# Mutating a minibinder against a Pop8-like protein

The target is the ribonucleases P/MRP subunit Pop8-like domain-containing protein of Arctia plantaginis.

Target sequence: MSSQYYYLDIETSTELNALTVRRSIEVAAKSIFGECGAAELNVDVLRSEGRRALLRVHEEKLRKLWAALTLAASELRVLKHSPSLQALI

Starting binder: DDEEDEEEPGNLVKNEDEMIDVILAMAPYLERLQYDPDLTEEEAAELVKKVRKLIRSKFPELRRKLRRNLRKIVARFRARKAAQ

All structures and outcomes here are computed predictions, and none comes from an experiment.

1. The starting binder is the working design, and I23Y replaces an isoleucine in its second helix that nestles among target Ile32, Ala67, Thr70 and Leu71. Predicted affinity is lower, so Ile23 stays. Of those partners, tyrosine keeps only Ala67, although new contacts form elsewhere. The ring is probably too bulky for this largely nonpolar site.

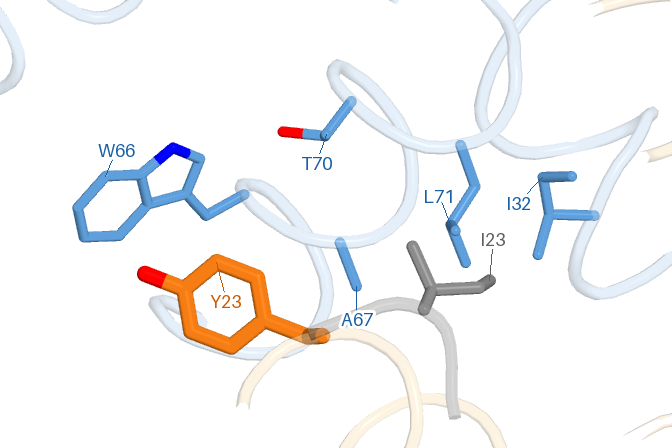
I23Y beside target Ile32, Ala67, Thr70 and Leu71, with the old side chain gray, the new one orange and target residues blue. Here and below, any dashes link polar atoms that lie close in one sampled model; the text goes by what most predictions agree on, which may be fewer bonds.

2. R76T changes a fourth-helix arginine that hydrogen-bonds to target Ser74 and the backbone of target Ala73. Predicted affinity is about the same, and the working design keeps Arg76. Threonine makes no lasting contact, which suggests that those bonds add little, perhaps because water serves the same groups equally well.

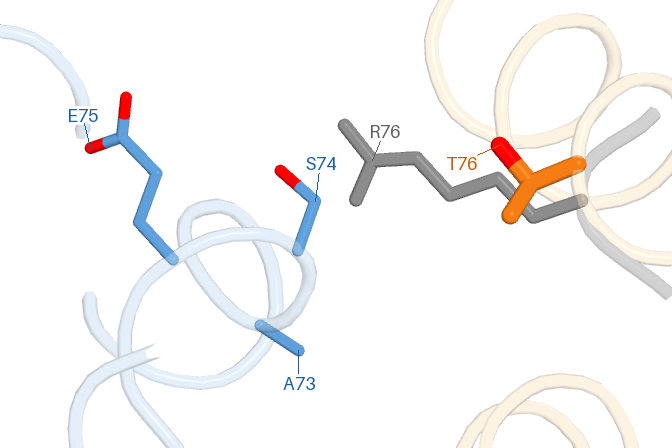
R76T near target Ala73, Ser74 and Glu75.

3. L24A trims a second-helix leucine lying against target Arg63, Trp66 and Ala67. The variant is a much poorer predicted binder and is dropped. Alanine loses touch with the target, and binder Glu16 and Ile20 come away from target Phe33. A methyl group seems too short to support this part of the interface.

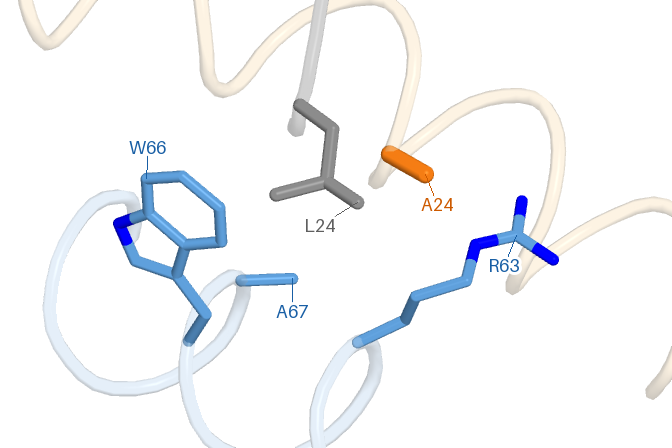
L24A with target Arg63, Trp66 and Ala67.

4. In E16I+I20W+E31W+R76L, binder Glu16 and Glu31 give up salt bridges to target Lys64 and Arg77, and Arg76 its hydrogen bonds. Binder Ile20 had rested on target Phe33, Arg63, Lys64 and Ala67. Predicted affinity is far lower, and the set is discarded. The binder shifts, with Trp20 against target Arg63 and Trp66, Ile16 against Phe33 and Arg63, and Trp31 against Arg77. Crowding at position 20 is plausible, but no mutation is tested alone.

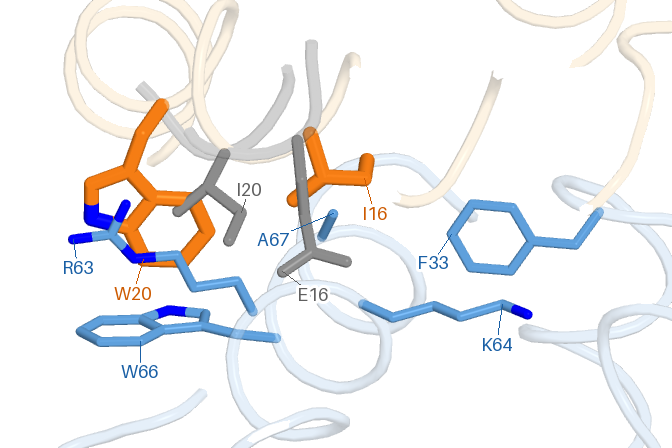
E16I+I20W near target Phe33, Arg63, Lys64 and Trp66, with the old binder laid onto the new pose.

5. L12V+I20L+I23V+L24K alters binder Leu12, which grazes target Phe33 and Gly34, and the three second-helix residues surrounding target Ala67. Predicted affinity holds roughly level, and nothing is adopted. Leu20 keeps only target Arg63 and Lys24 just brushes Trp66, but Val23 meets Trp66, Ala67, Thr70 and Leu71. New contacts from binder Ala27, Asn69 and Ile73 may offset the losses. Position 24 can thus accept a long, positive side chain, at least in this company.

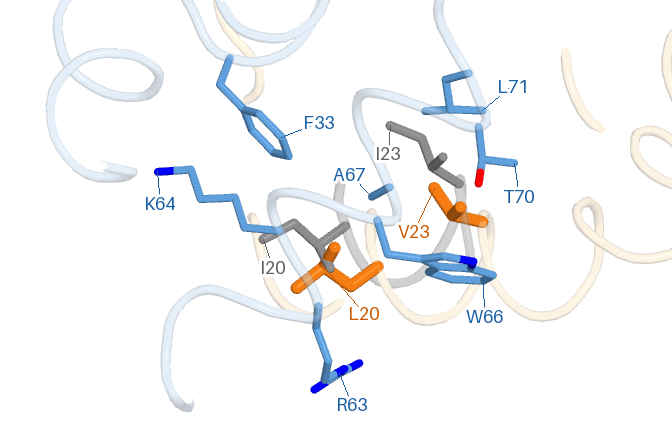
I23V+I20L among target Phe33, Arg63, Trp66, Ala67, Thr70 and Leu71.

6. E16L+A27G+Y35L+R76E involves binder Glu16, on target Phe33 and Lys64; Ala27, just reaching Thr70; Tyr35, against Arg77; and Arg76, bonded to Ala73 and Ser74. The result is a far poorer predicted binder and is set aside. Leu16 and Leu35 still meet target Phe33 and Arg77, respectively, but the Lys64 salt bridge is gone and binder Met19 leaves Phe33. Glycine may also loosen the helix, though these effects cannot be separated.

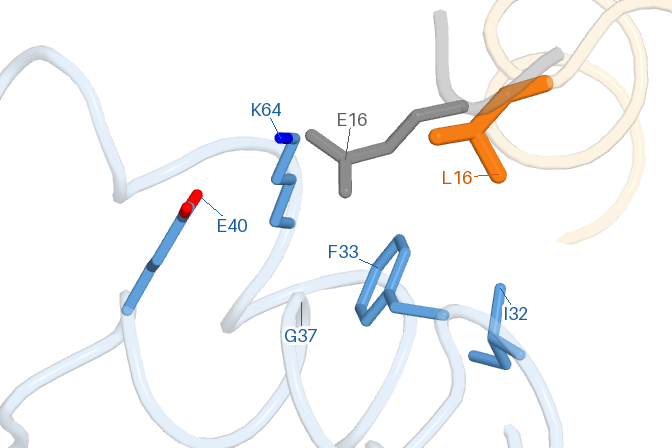
E16L beside target Phe33, Glu40 and Lys64.

7. L24I+E31A+Q34D+Y35F runs along the binder's second helix. Leu24 touches target Arg63, Trp66 and Ala67, Glu31 and Tyr35 engage Arg77, and Gln34 hydrogen-bonds to the Ser74 backbone. Predicted affinity is lower, so the working design stands. Phe35 stays on target Arg77, but Ile24 misses Ala67, and both the salt bridge and the hydrogen bond disappear. The cost may be shared among these changes.

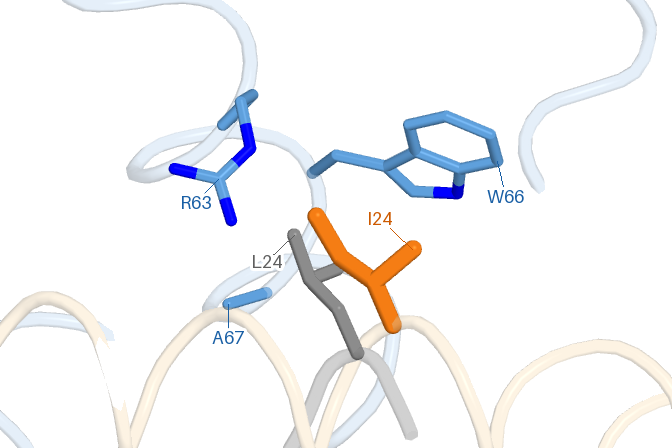
L24I against target Arg63, Trp66 and Ala67.

8. E16Q+D21Q+E31R+Q34S replaces binder acids paired with target Lys64, Arg63 and Arg77, along with the glutamine bonded to the Ser74 backbone. Predicted affinity is much lower, and the variant is rejected. Gln16 still hydrogen-bonds to target Lys64, but Gln21 only skims Arg63, Arg31 finds no partner, and nearby nonpolar contacts thin out. Removing so much negative charge opposite basic residues is a likely cause.

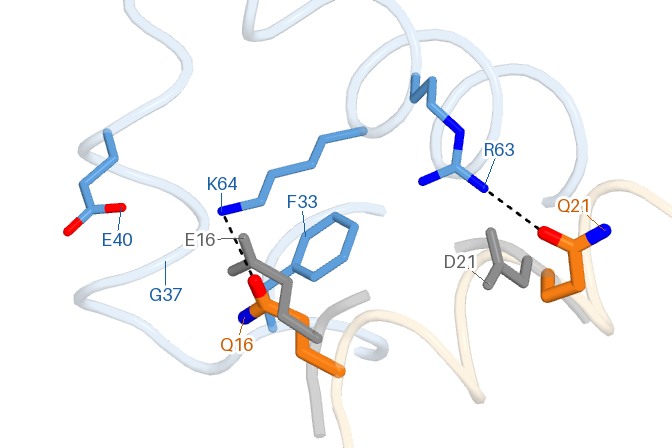
E16Q+D21Q near target Phe33, Glu40, Arg63 and Lys64.

9. E4D+I23L+A27P+R71K changes binder Glu4 and Arg71, both clear of the target, plus Ile23 in its nonpolar site and Ala27 beside target Thr70. This is a much poorer predicted binder, and none of it is kept. Leu23 contacts target Phe33 and Leu71, losing Ile32, Ala67 and Thr70. Pro27 reaches target Thr70, but proline cannot donate a backbone hydrogen bond and may distort the helix. Either mutation could be responsible.

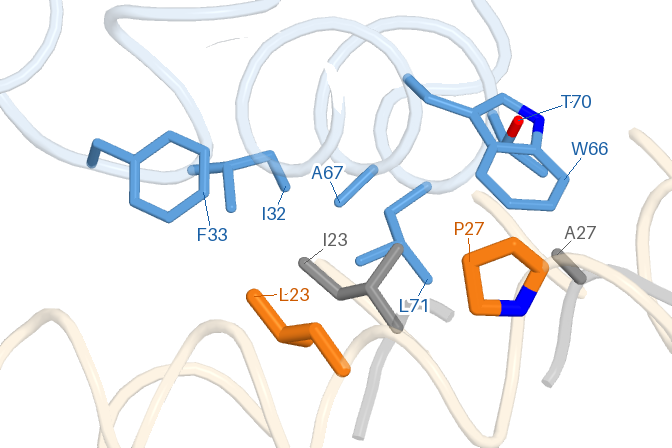
I23L+A27P among target Ile32, Phe33, Ala67, Thr70 and Leu71.

10. N69L replaces a fourth-helix asparagine that leans on target Leu71 and hydrogen-bonds to its backbone. Predicted affinity is higher, and this variant becomes the working design. The new leucine gives up the bond but stays against target Leu71. A nonpolar side chain probably suits that neighbor better and costs less to withdraw from water.

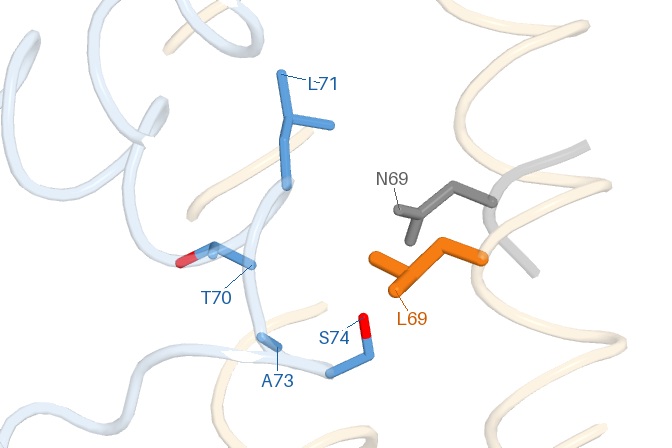
N69L beside target Thr70, Leu71, Ala73 and Ser74.

11. M19L swaps the second-helix methionine that covers target Ile32 and Phe33. The variant is a poorer predicted binder, so Met19 remains. Leucine touches the same residues, and binder Ile23 even regains target Ile32, so the contacts do not explain the result. Methionine's flexible, unbranched chain may simply fit more closely.

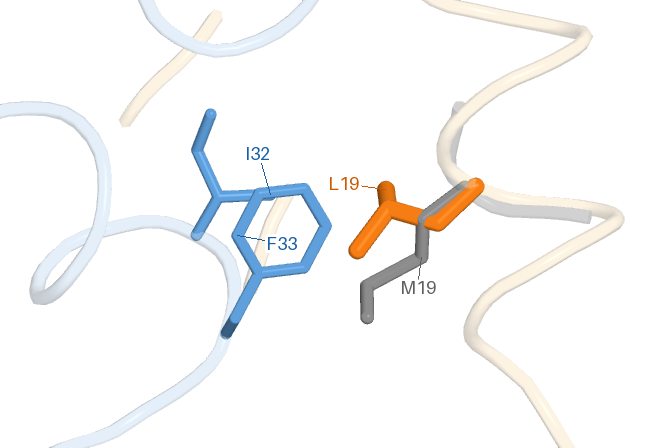
M19L against target Ile32 and Phe33.

12. L24P puts proline in place of the binder leucine that rests on target Arg63, Trp66 and Ala67. Predicted affinity is far lower, and Leu24 is retained. The binder's placement is too uncertain to assign contacts. Proline probably disrupts the helix that carries most of the interface.

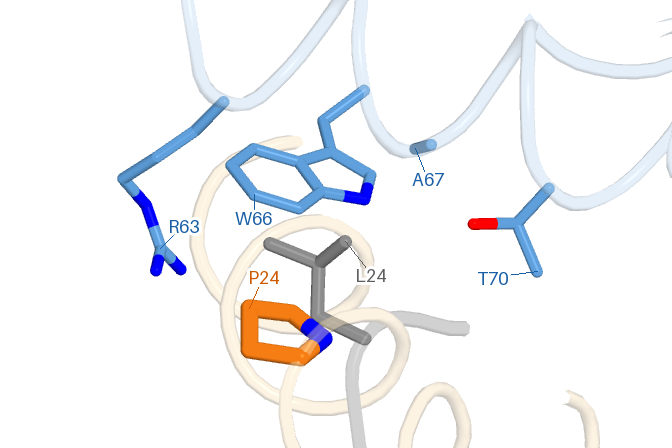
L24P near target Arg63, Trp66, Ala67 and Thr70, with the variant laid onto the earlier design's pose.

13. L24E+L62M+K65L+K72Y changes binder Leu24 again, together with loop residue Leu62 on target Ile32, Lys65 on Ser31 and Ile32, and Lys72 at the fringe of Ser74. A far poorer predicted binder results and is discarded. Glu24 forms a salt bridge with target Arg63 but leaves Trp66 and Ala67. Met62 disengages, Leu65 moves to target Leu71, and Tyr72 meets Ser74. The new ion pair apparently cannot offset the combined loss of packing.

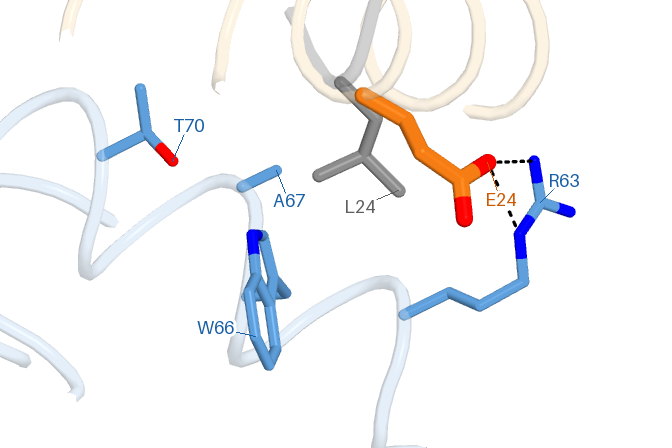
L24E with target Arg63, Trp66, Ala67 and Thr70.

14. E16D+I23V+A27L+E31R alters the binder glutamates paired with target Lys64 and Arg77, Ile23 on Ala67, Thr70 and Leu71, and Ala27 near Thr70. Predicted affinity is much lower, leaving the working design unchanged. Asp16 keeps its salt bridge and Leu27 reaches target Trp66 and Thr70, but Val23 loses Leu71 and binder Met19 loses Phe33. Arg31 may also be repelled by target Arg77. Valine was tolerated in variant 5, so it is hard to blame alone.

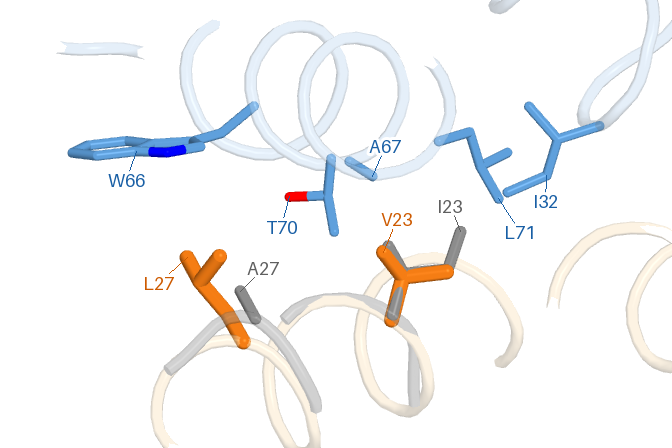
I23V+A27L among target Trp66, Ala67, Thr70 and Leu71.

15. A27R+L62I+L66F+R71K takes in binder Ala27 and Leu66, which only graze target Thr70 and Leu71, respectively, Leu62 on target Ile32, and Arg71, which has no partner. The variant is a better predicted binder and becomes the working design. Arg27 lies against target Trp66 and hydrogen-bonds to Thr70, while Phe66 covers Thr70 and Leu71. Ile62 makes only light contact, Lys71 makes none, and binder Asp17 gains a salt bridge to target Arg63. The longer reach of Arg27 and Phe66 is the likeliest explanation, though neither is isolated.

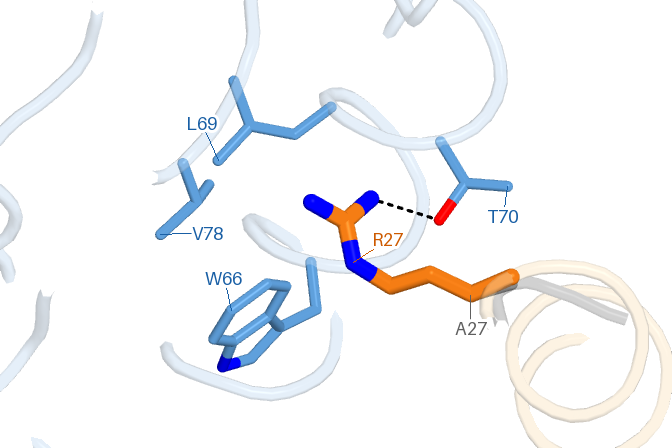
A27R beside target Trp66, Leu69, Thr70 and Val78.

16. R78K changes a fourth-helix arginine with no stable target contact. Predicted affinity is essentially unchanged, and Arg78 stays. Lysine also makes no contact and preserves the charge, so the target presumably sees little difference.

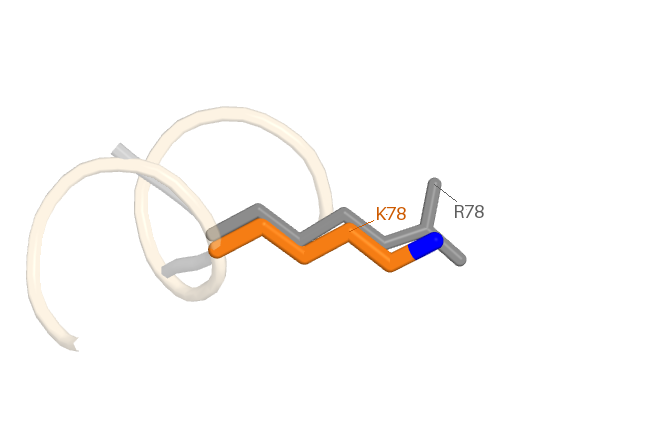
R78K, with no target residue close enough to be drawn.

17. E31H replaces the binder glutamate paired with target Arg77. Predicted affinity is neither clearly higher nor lower, and Glu31 is kept. Histidine only brushes the arginine, while binder Gln34 gains a hydrogen bond to the target's Ala73 backbone. The salt bridge seems dispensable, or the new bond compensates.

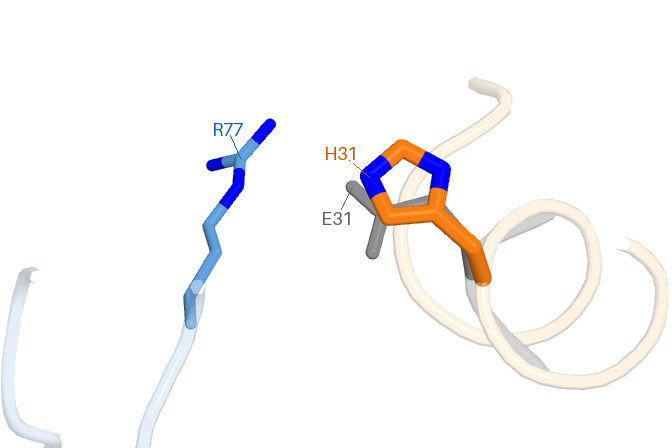
E31H next to target Arg77.

The best design overall is variant 15, which carries A27R+L62I+L66F+N69L+R71K. It is a far better predicted binder than the starting design, with a confidently modelled interface.

Final binder: DDEEDEEEPGNLVKNEDEMIDVILAMRPYLERLQYDPDLTEEEAAELVKKVRKLIRSKFPEIRRKFRRLLKKIVARFRARKAAQ

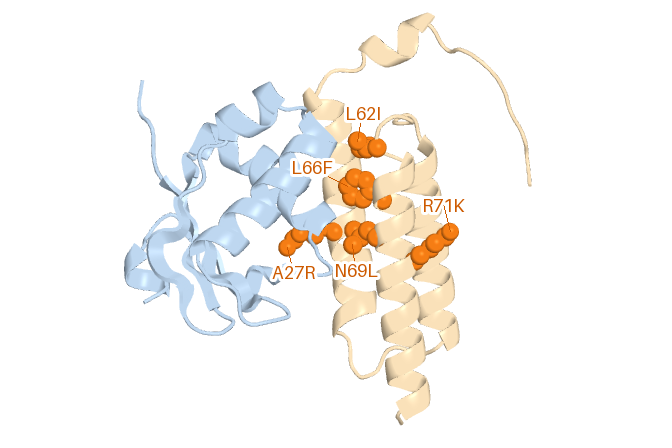
The final complex, with the target pale blue, the binder pale orange and side chains that differ from the start as orange spheres.

The predictions favor a binder whose intact second helix covers target Ile32, Phe33, Trp66, Ala67 and Thr70. That means methionine at binder position 19, a compact branched residue such as isoleucine at 20 and 23, and a side chain at 24 long enough to reach target Trp66, with leucine the best supported. From the fourth helix, they favor nonpolar cover for target Leu71, most clearly leucine at binder position 69. Binder Phe66 and Arg27, which engage target Leu71 and Trp66 respectively as well as Thr70, are supported only as part of a group.

Acids at binder positions 16, 17 and 21 complement target Lys64 and Arg63, although their individual worth is untested. The polar contacts of binder Glu31 and Arg76 appear replaceable. The predictions argue against tyrosine at 23, leucine at 19, and alanine or proline at 24. On the weaker evidence of combined mutations, they also disfavor tryptophan at 20, glycine or proline at 27, and arginine at 31, opposite target Arg77.